Side-chain substitutions in a minibinder against a serine acetyltransferase

The site considered here, on serine acetyltransferase from Rhodobacterales, posed a mixed chemical problem. A helical stretch rich in leucine and aromatic residues lay beside loops and a short strand that offered backbone hydrogen-bonding groups and several arginines. One small binder had to accommodate oily, polar and charged surfaces at once. All structures and outcomes described below came from computation, and are plausible predictions that have not been checked by experiment.

Target sequence: MSVRPKLLRAPLTVLYRIGTKLTEWFCGIMLPYTVIVGRRVRLEHFGGMILIASAIGDEVTIRQNTTFGIVRVGGEIEWPVIGDGADIGAGAVIIGDVKVGKGARIGANAVVLKDVPANASAVGVPARNIVKA

Starting binder sequence: SSDDEDKAYEKAFELYEKYESKVREKVDNGGSADEIFILLFEYQIELIKLARKNGLPPQQVALEMQQFKKFLLDLSN

Structure prediction before any mutation:
């Protein structure tokens, strides 16, 4: 017997949509269904989060008051991608076609407008990369 | 403390994996939709108990519940 009956999908979709509204209203988290979210992602501390990205990898830590967002460049919509193990500081803003590399560390209140290499830190407004020696 | 906080997150991740495995086992053994919904609600209850006991932030509870439902939706395709 297949476990994929169409009747199962409808009630799950309703429960998911209710949960999305509750999450937005009571936790202040905007995380659209289209965002691919990995395993073992940590949302730390009290505060809202806007997580509009293509993907958030496994083992990512995201702190309060963070914004992942799109930008329009020449009519094209660009989304950030957050690599596995990235550590996102409180108040960080990551917008546009930005690839945050595996294990990268984004400083608190950083405004990240360019790719961050794996295991590098990005700090400041606008952020600049600090690559470990 | 950060150590107690880390343990709470790890317990939540372990709970997710435990119930994900239970669902996959039911699927492999030809389980019914009713059994899958029972596992969903059991997971949600256990996650709330875990969160109360260990101080898991409500934001994390919300994420875990949404990801588990998304996991079930993906299985139902």
């Amino acid at each position: 017997m297949s476990v994929r009956p169409k009747l199962l999908r409808a009630p799950l979709t309703v429960l998911y949509r209710i949960g999305t509204k509750l999450t937005e209203w009571f936790c202040g988290i905007m995380l659209p269904y289209t965002v691919i979210v990995g395993r073992r992602v940590r949302l730390e501390h009290f505060g809202g989060m806007i997580l509009i990205a293509s993907a958030i990898g496994d083992e990512v830590t995201i702190r309060q008051n963070t914004t992942f967002g799109i930008v329009r460049v020449g009519g094209e919509i660009e989304w950030p991608v957050i690599g596995d193990g990235a550590d996102i500081g409180a108040g960080a803003v990551i917008i546009g076609d930005v690839k945050v590399g595996k294990g990268a560390r984004i400083g608190a209140n950083a405004v990240v407008l360019k790719d961050v290499p794996a295991n590098a830190s990005a700090v400041g407004v606008p952020a600049r990369n600090i690559v470990k020696a | 403390s950060s150590d107690d906080e880390d343990k709470a997150y790890e317990k939540a991740f372990e709970l997710y994996e435990k119930y994900e495995s239970k669902v996959r086992e039911k699927v492999d053994n030809g389980g019914s939709a009713d059994e899958i919904f029972i596992l969903l609600f059991e997971y949600q209850i256990e996650l709330i108990k875990l969160a109360r006991k260990n101080g898991l932030p409500p934001q994390q509870v919300a994420l875990e519940m949404q990801q588990f439902k998304k996991f079930l939706l993906d299985l139902s395709n």

The binder had 77 residues in three helices. Its first helix faced target residues Arg39 to Leu43, its second met the target's Leu8, Pro11 and Leu12, and its third ran across both the helical surface and the loops. Each trial applied one binder mutation to the best design so far and was compared with that design.

Trial 1 tested p.Gln60Ala in the third helix, where the glutamine hydrogen-bonded to the backbone of target Val41 and Leu43. Predicted affinity fell sharply, and the starting design was kept. The variant could not be placed on the target with confidence, so its contacts were unknown. Alanine has no side-chain donor or acceptor, and losing the backbone hydrogen bonds probably removed an anchor.

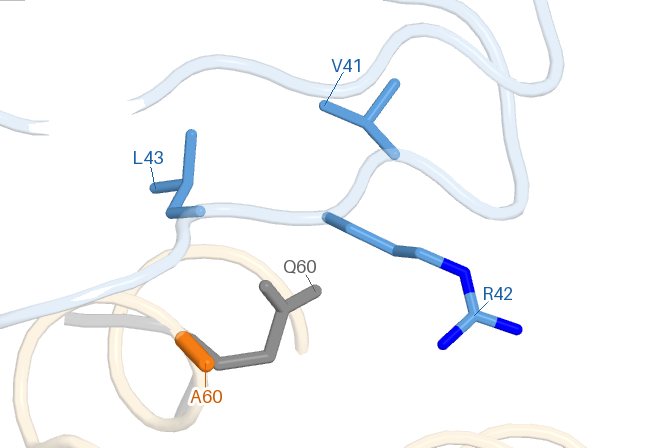
The p.Gln60Ala site beside target Val41, Arg42 and Leu43, with the old side chain in gray, the new one in orange and target residues in blue. Throughout, dashed lines are the polar contacts of just the one model drawn; the text goes by what most predictions agree on, which may be fewer bonds.

In trial 2, p.Gln66Asn shortened another amide of the third helix. Gln66 lay against target Tyr16 and Gly19 and formed hydrogen bonds with Thr20 and the Tyr16 backbone. Predicted affinity was essentially unchanged, and the mutation was not adopted. Asparagine gave up the backbone bond but retained the rest, while binder Gln59 gained contact with target Cys27 and a hydrogen bond to the Leu43 backbone. Either amide length apparently suited this spot.

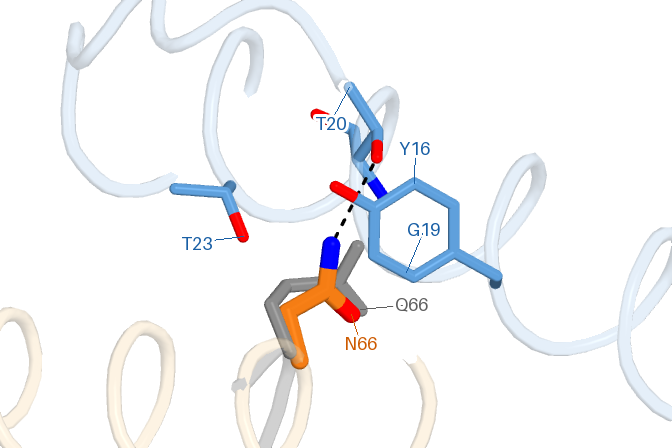
The p.Gln66Asn site with target Tyr16, Gly19, Thr20 and Thr23.

Trial 3 introduced p.Leu40Thr in the second helix, at a leucine that only grazed target Leu12 and Leu15. The mutation was predicted to destabilize the complex and was discarded. Threonine made no lasting target contact. Binder Gln66 gained a hydrogen bond to the backbone of target Leu31, but binder Ala62, Lys69 and Leu73 lost interactions with target Thr23, Leu15 and Arg9, respectively. The leucine may have supported the third helix, a role less suited to a small, polar, beta-branched residue.

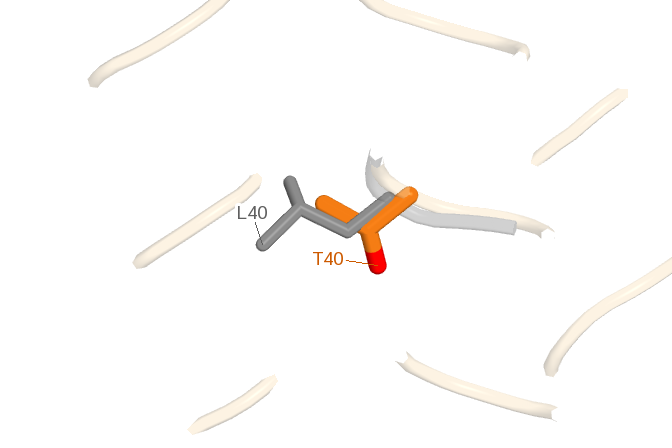
The p.Leu40Thr site, with the old binder superimposed on the new pose and no target residue near enough to draw.

Trial 4 made p.Ser32Asp in the loop between the first two helices, where serine had only marginal contact with target Met1. Predicted affinity rose, and this variant became the best design so far. The aspartate had no persistent contact with the target, so the contacts did not explain the gain. It might have capped the start of the second helix or added a distant attraction to the arginine-rich site.

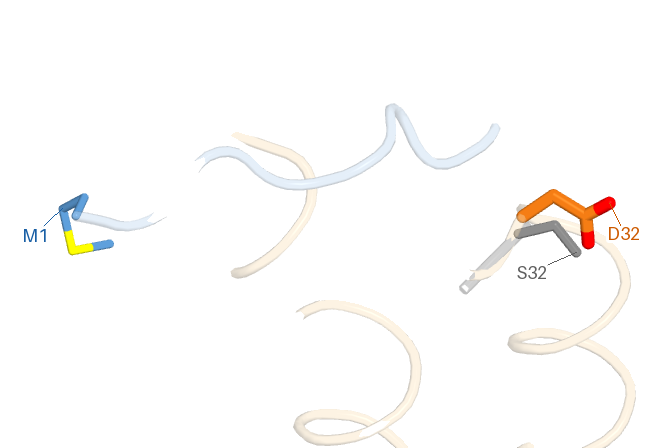
The p.Ser32Asp site near target Met1.

Trial 5 applied p.Leu73Arg to the design now carrying Asp32. Near the end of the third helix, Leu73 rested on target Leu12 and Tyr16 and made a backbone hydrogen bond with Arg9. The change was predicted to destabilize the complex severely, and leucine was retained. Arginine instead lay against target Tyr33 and hydrogen-bonded to it, while bringing a positive charge close to Arg9. Lost nonpolar packing and charge repulsion probably outweighed the new interactions.

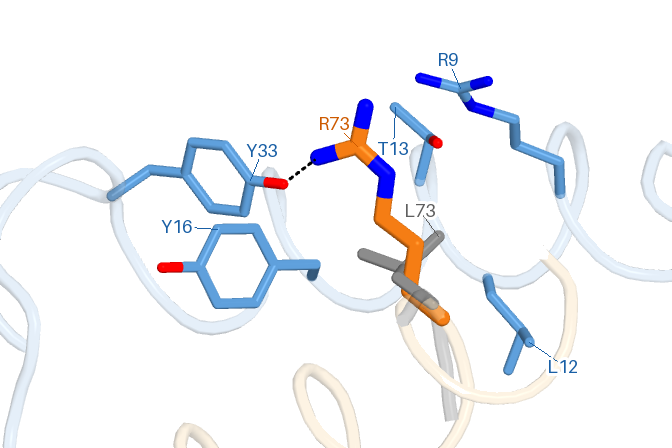
The p.Leu73Arg site among target Arg9, Leu12, Thr13, Tyr16 and Tyr33.

In trial 6, p.Ala62Tyr enlarged a third-helix residue whose methyl group touched target Thr23. This was predicted to stabilize the complex, and Tyr62 joined Asp32 in the best design so far. The ring spread across target Leu22, Thr23 and Cys27, likely covering a largely nonpolar patch that alanine was too small to fill. Elsewhere, binder Gln59 gained a hydrogen bond to the backbone of target Leu43, and binder Ile36 moved from target Leu7 to Leu8 as the contacts near the target's N-terminus rearranged.

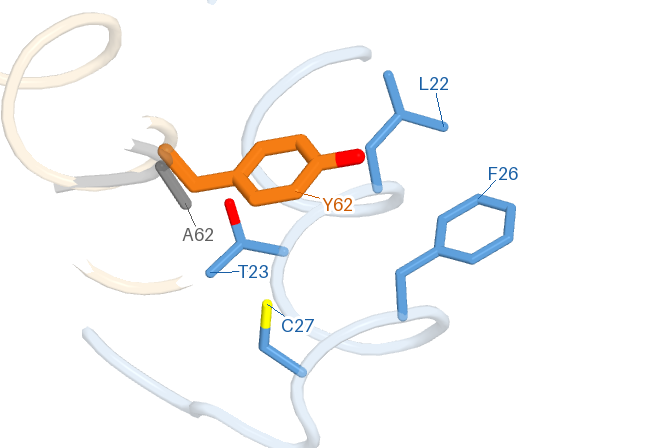
The p.Ala62Tyr site with target Leu22, Thr23, Phe26 and Cys27.

Trial 7 examined p.Glu20Asp in the first helix, where glutamate formed a salt bridge with target Arg39. A large fall in predicted affinity followed, and the mutation was rejected. Aspartate held no stable target contact, the binder shifted, and its Phe37 came away from target Leu8 and Pro11. With the charge conserved but one methylene removed, the carboxylate had probably become too short to reach the arginine.

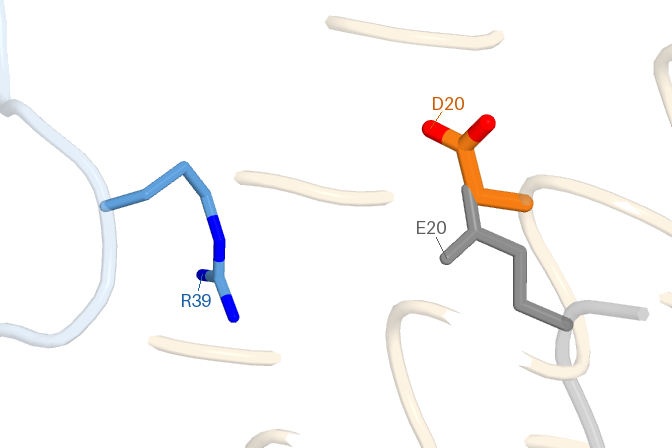
The p.Glu20Asp site and target Arg39.

Trial 8 placed p.Phe13Trp in the same helix, replacing a ring that lay across target Arg40, Val41 and Arg42. Predicted affinity stayed about level, so phenylalanine remained. Tryptophan covered both arginines but no longer touched Val41, and the salt bridge to target Arg40 passed from binder Glu10 to Glu17. A larger aromatic face seemed an adequate partner for the arginines, without offering an advantage.

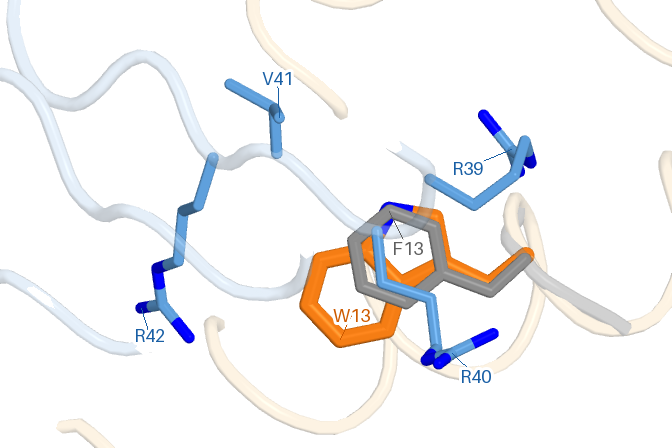
The p.Phe13Trp site alongside target Arg39, Arg40, Val41 and Arg42.

Trial 9 tried p.Phe13Leu, exchanging that same ring over target Arg40 to Arg42 for an aliphatic group. Here predicted affinity fell steeply, and Phe13 was again kept. Leucine reached only Arg40, and the salt bridge from binder Glu10 disappeared without replacement. Taken with the tryptophan result, this suggested that hydrophobicity alone was insufficient. A broad aromatic ring can span both arginines and interact favorably with their positive charges.

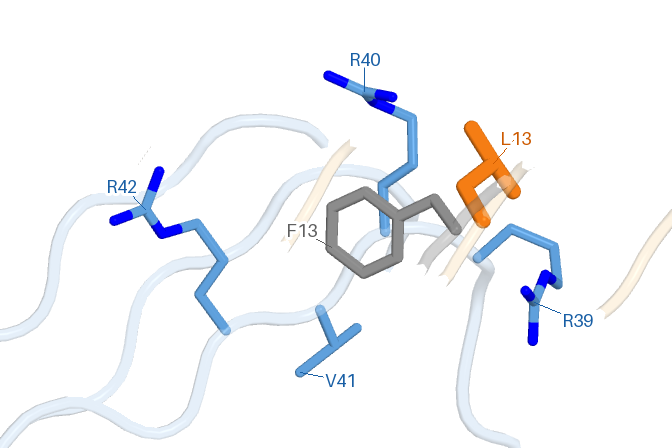
The p.Phe13Leu site alongside target Arg39, Arg40, Val41 and Arg42.

In trial 10, p.Gln67Ala truncated a third-helix glutamine that, in the best design so far, touched target Val37 and hydrogen-bonded to its backbone. The complex was predicted to be strongly destabilized, and the change was dropped. Alanine made no consistent target contact, and binder Lys70 also lost its packing against target Tyr33. The glutamine had probably secured the helix to this loop, using both its length and its amide.

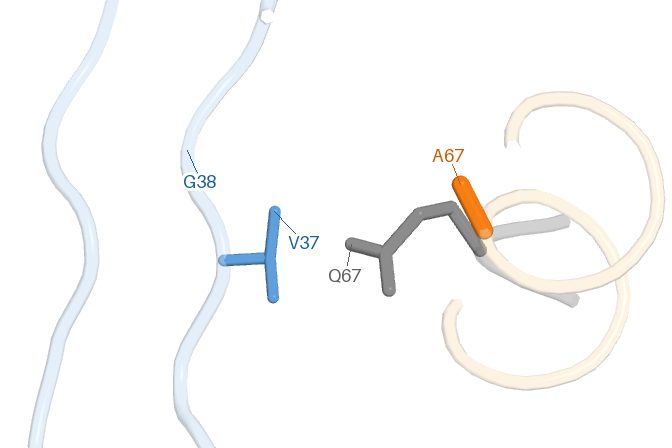
The p.Gln67Ala site beside target Val37 and Gly38.

Trial 11 returned to position 62 with p.Tyr62Arg, replacing the ring that covered target Leu22, Thr23 and Cys27. Predicted affinity fell by a wide margin, leaving tyrosine in place. Arginine merely brushed target Ile29 and Leu31, and binder Gln59 lost contact with Cys27. Since alanine had been workable and tyrosine better, the patch appeared to reward uncharged packing surface, which a long cationic side chain did not supply.

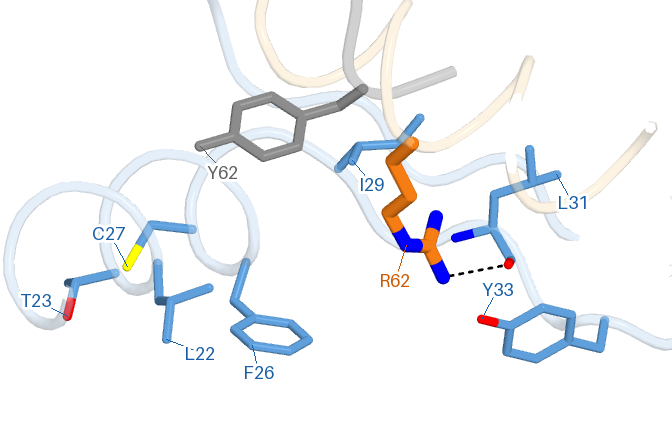
The p.Tyr62Arg site with target Leu22, Thr23, Phe26, Cys27, Ile29, Leu31 and Tyr33.

Trial 12 tested p.Gln60Leu, putting a nonpolar group of similar size in place of the amide bonded to the backbone of target Val41 and Leu43. It was predicted to destabilize the complex greatly and was not carried forward. Leucine scarcely contacted either residue. Binder Gln59 also lost its bond to the Leu43 backbone, and binder Glu20 its salt bridge with target Arg39. The poor results for both alanine and leucine implied that hydrogen bonding mattered here more than bulk.

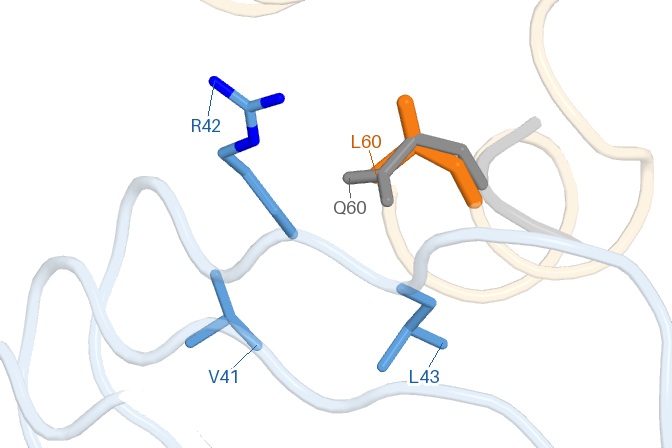
The p.Gln60Leu site beside target Val41, Arg42 and Leu43.

Trial 13 introduced p.Leu72Arg at a third-helix leucine that sat against target Leu12. The result was a pronounced fall in predicted affinity, and Leu72 stayed. Arginine found no regular partner on the target. The binder moved, bringing its Pro58 onto target Cys27 and Phe46 while its Ile36 and Phe37 lost contact with Leu8. A charged group was probably a poor fit within the hydrophobic cluster around target Leu12.

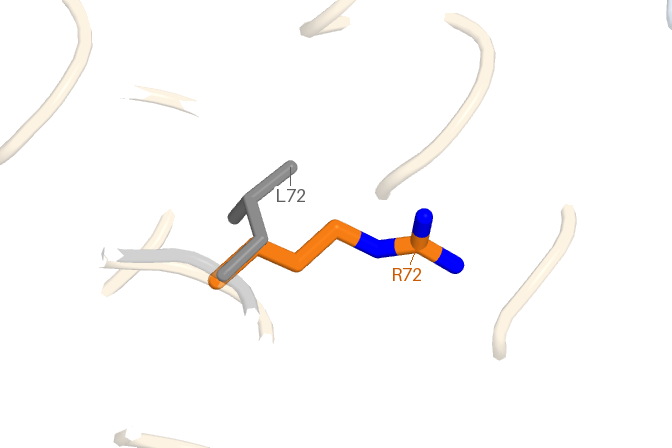
The p.Leu72Arg site, with the old binder overlaid on the new pose and no target residue close enough to show.

In trial 14, p.Phe37Glu replaced the second-helix ring that contacted target Leu8, Pro11 and Leu12. Predicted affinity fell heavily, and the variant was set aside. Glutamate retained only the Leu8 contact. The binding orientation changed, and binder Gln59 lost its bonds to the backbone of target Leu43 and His45, while binder Tyr62 left Leu22. This nonpolar surface likely offered little to offset the cost of stripping water from a carboxylate.

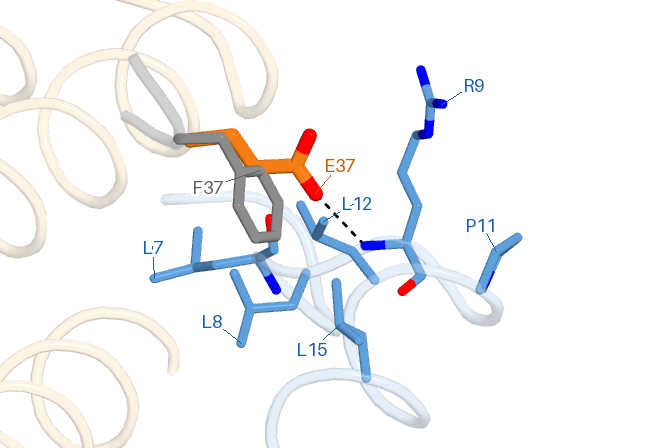
The p.Phe37Glu site among target Leu7, Leu8, Arg9, Pro11, Leu12 and Leu15.

Trial 15 made p.Val27Ile toward the end of the first helix, where valine touched target Met1. There was no appreciable change in predicted affinity, and valine was kept. Isoleucine contacted target Val3 instead, apparently trading one peripheral nonpolar contact for another.

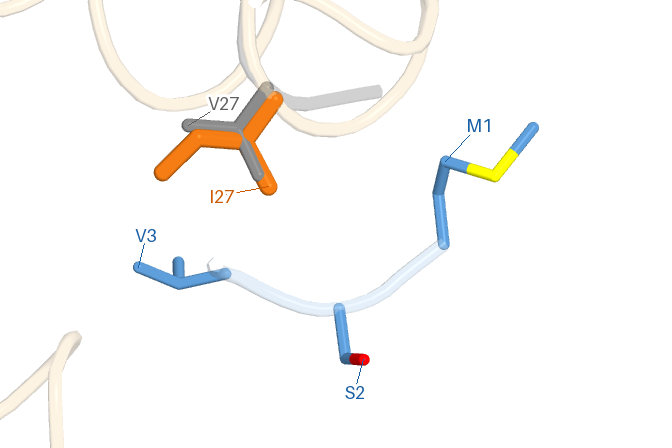
The p.Val27Ile site near target Met1, Ser2 and Val3.

Trial 16 applied p.Asp6Ser to a first-helix aspartate that formed a salt bridge with target Arg42. Predicted affinity was much the same, and the mutation was not taken up. Serine made only faint contact with the arginine. The salt bridge may have contributed little because water competes well for charges at the edge of an interface.

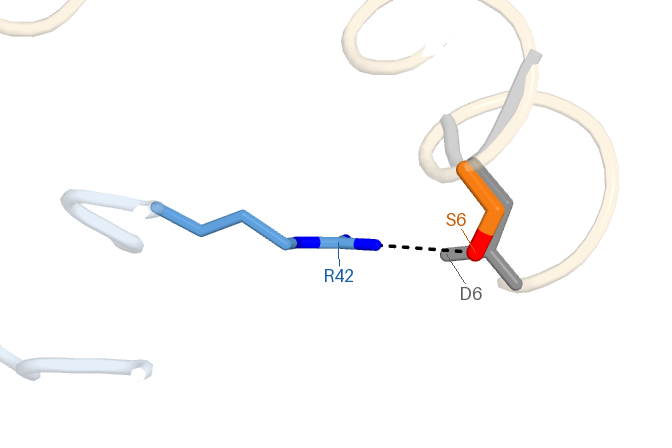
The p.Asp6Ser site and target Arg42.

The best design overall was p.Ser32Asp/p.Ala62Tyr, reached in trial 6. Its predicted affinity was far higher than that of the starting design, and its interface was modelled with confidence.

Final binder sequence: SSDDEDKAYEKAFELYEKYESKVREKVDNGGDADEIFILLFEYQIELIKLARKNGLPPQQVYLEMQQFKKFLLDLSN

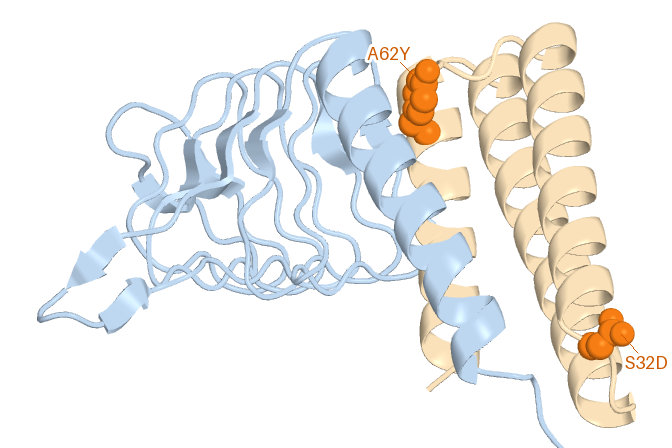
The whole final complex, with the target in pale blue, the binder in pale orange and the side chains that differ from the start as orange spheres.

For this target, the predictions favored a binder that combined nonpolar packing with hydrogen bonds to the target's backbone. On the helical surface, they favored binder Phe37, Leu72 and Leu73 around target Leu12, supported by binder Leu40, together with tyrosine at position 62 over target Leu22, Thr23 and Cys27. Along the loops and strand, they favored glutamines at binder positions 60 and 67, an aromatic ring at 13 across target Arg40 and Arg42, and the full reach of glutamate at 20 toward target Arg39. Aspartate was preferred to serine at binder position 32 for reasons that remained unclear, while positions 6, 27 and 66 tolerated the modest changes tried. The changes to avoid, according to these predictions, were placing charges on the nonpolar patches, removing the amides at 60 and 67, and shrinking the side chains at 13, 20 or 40.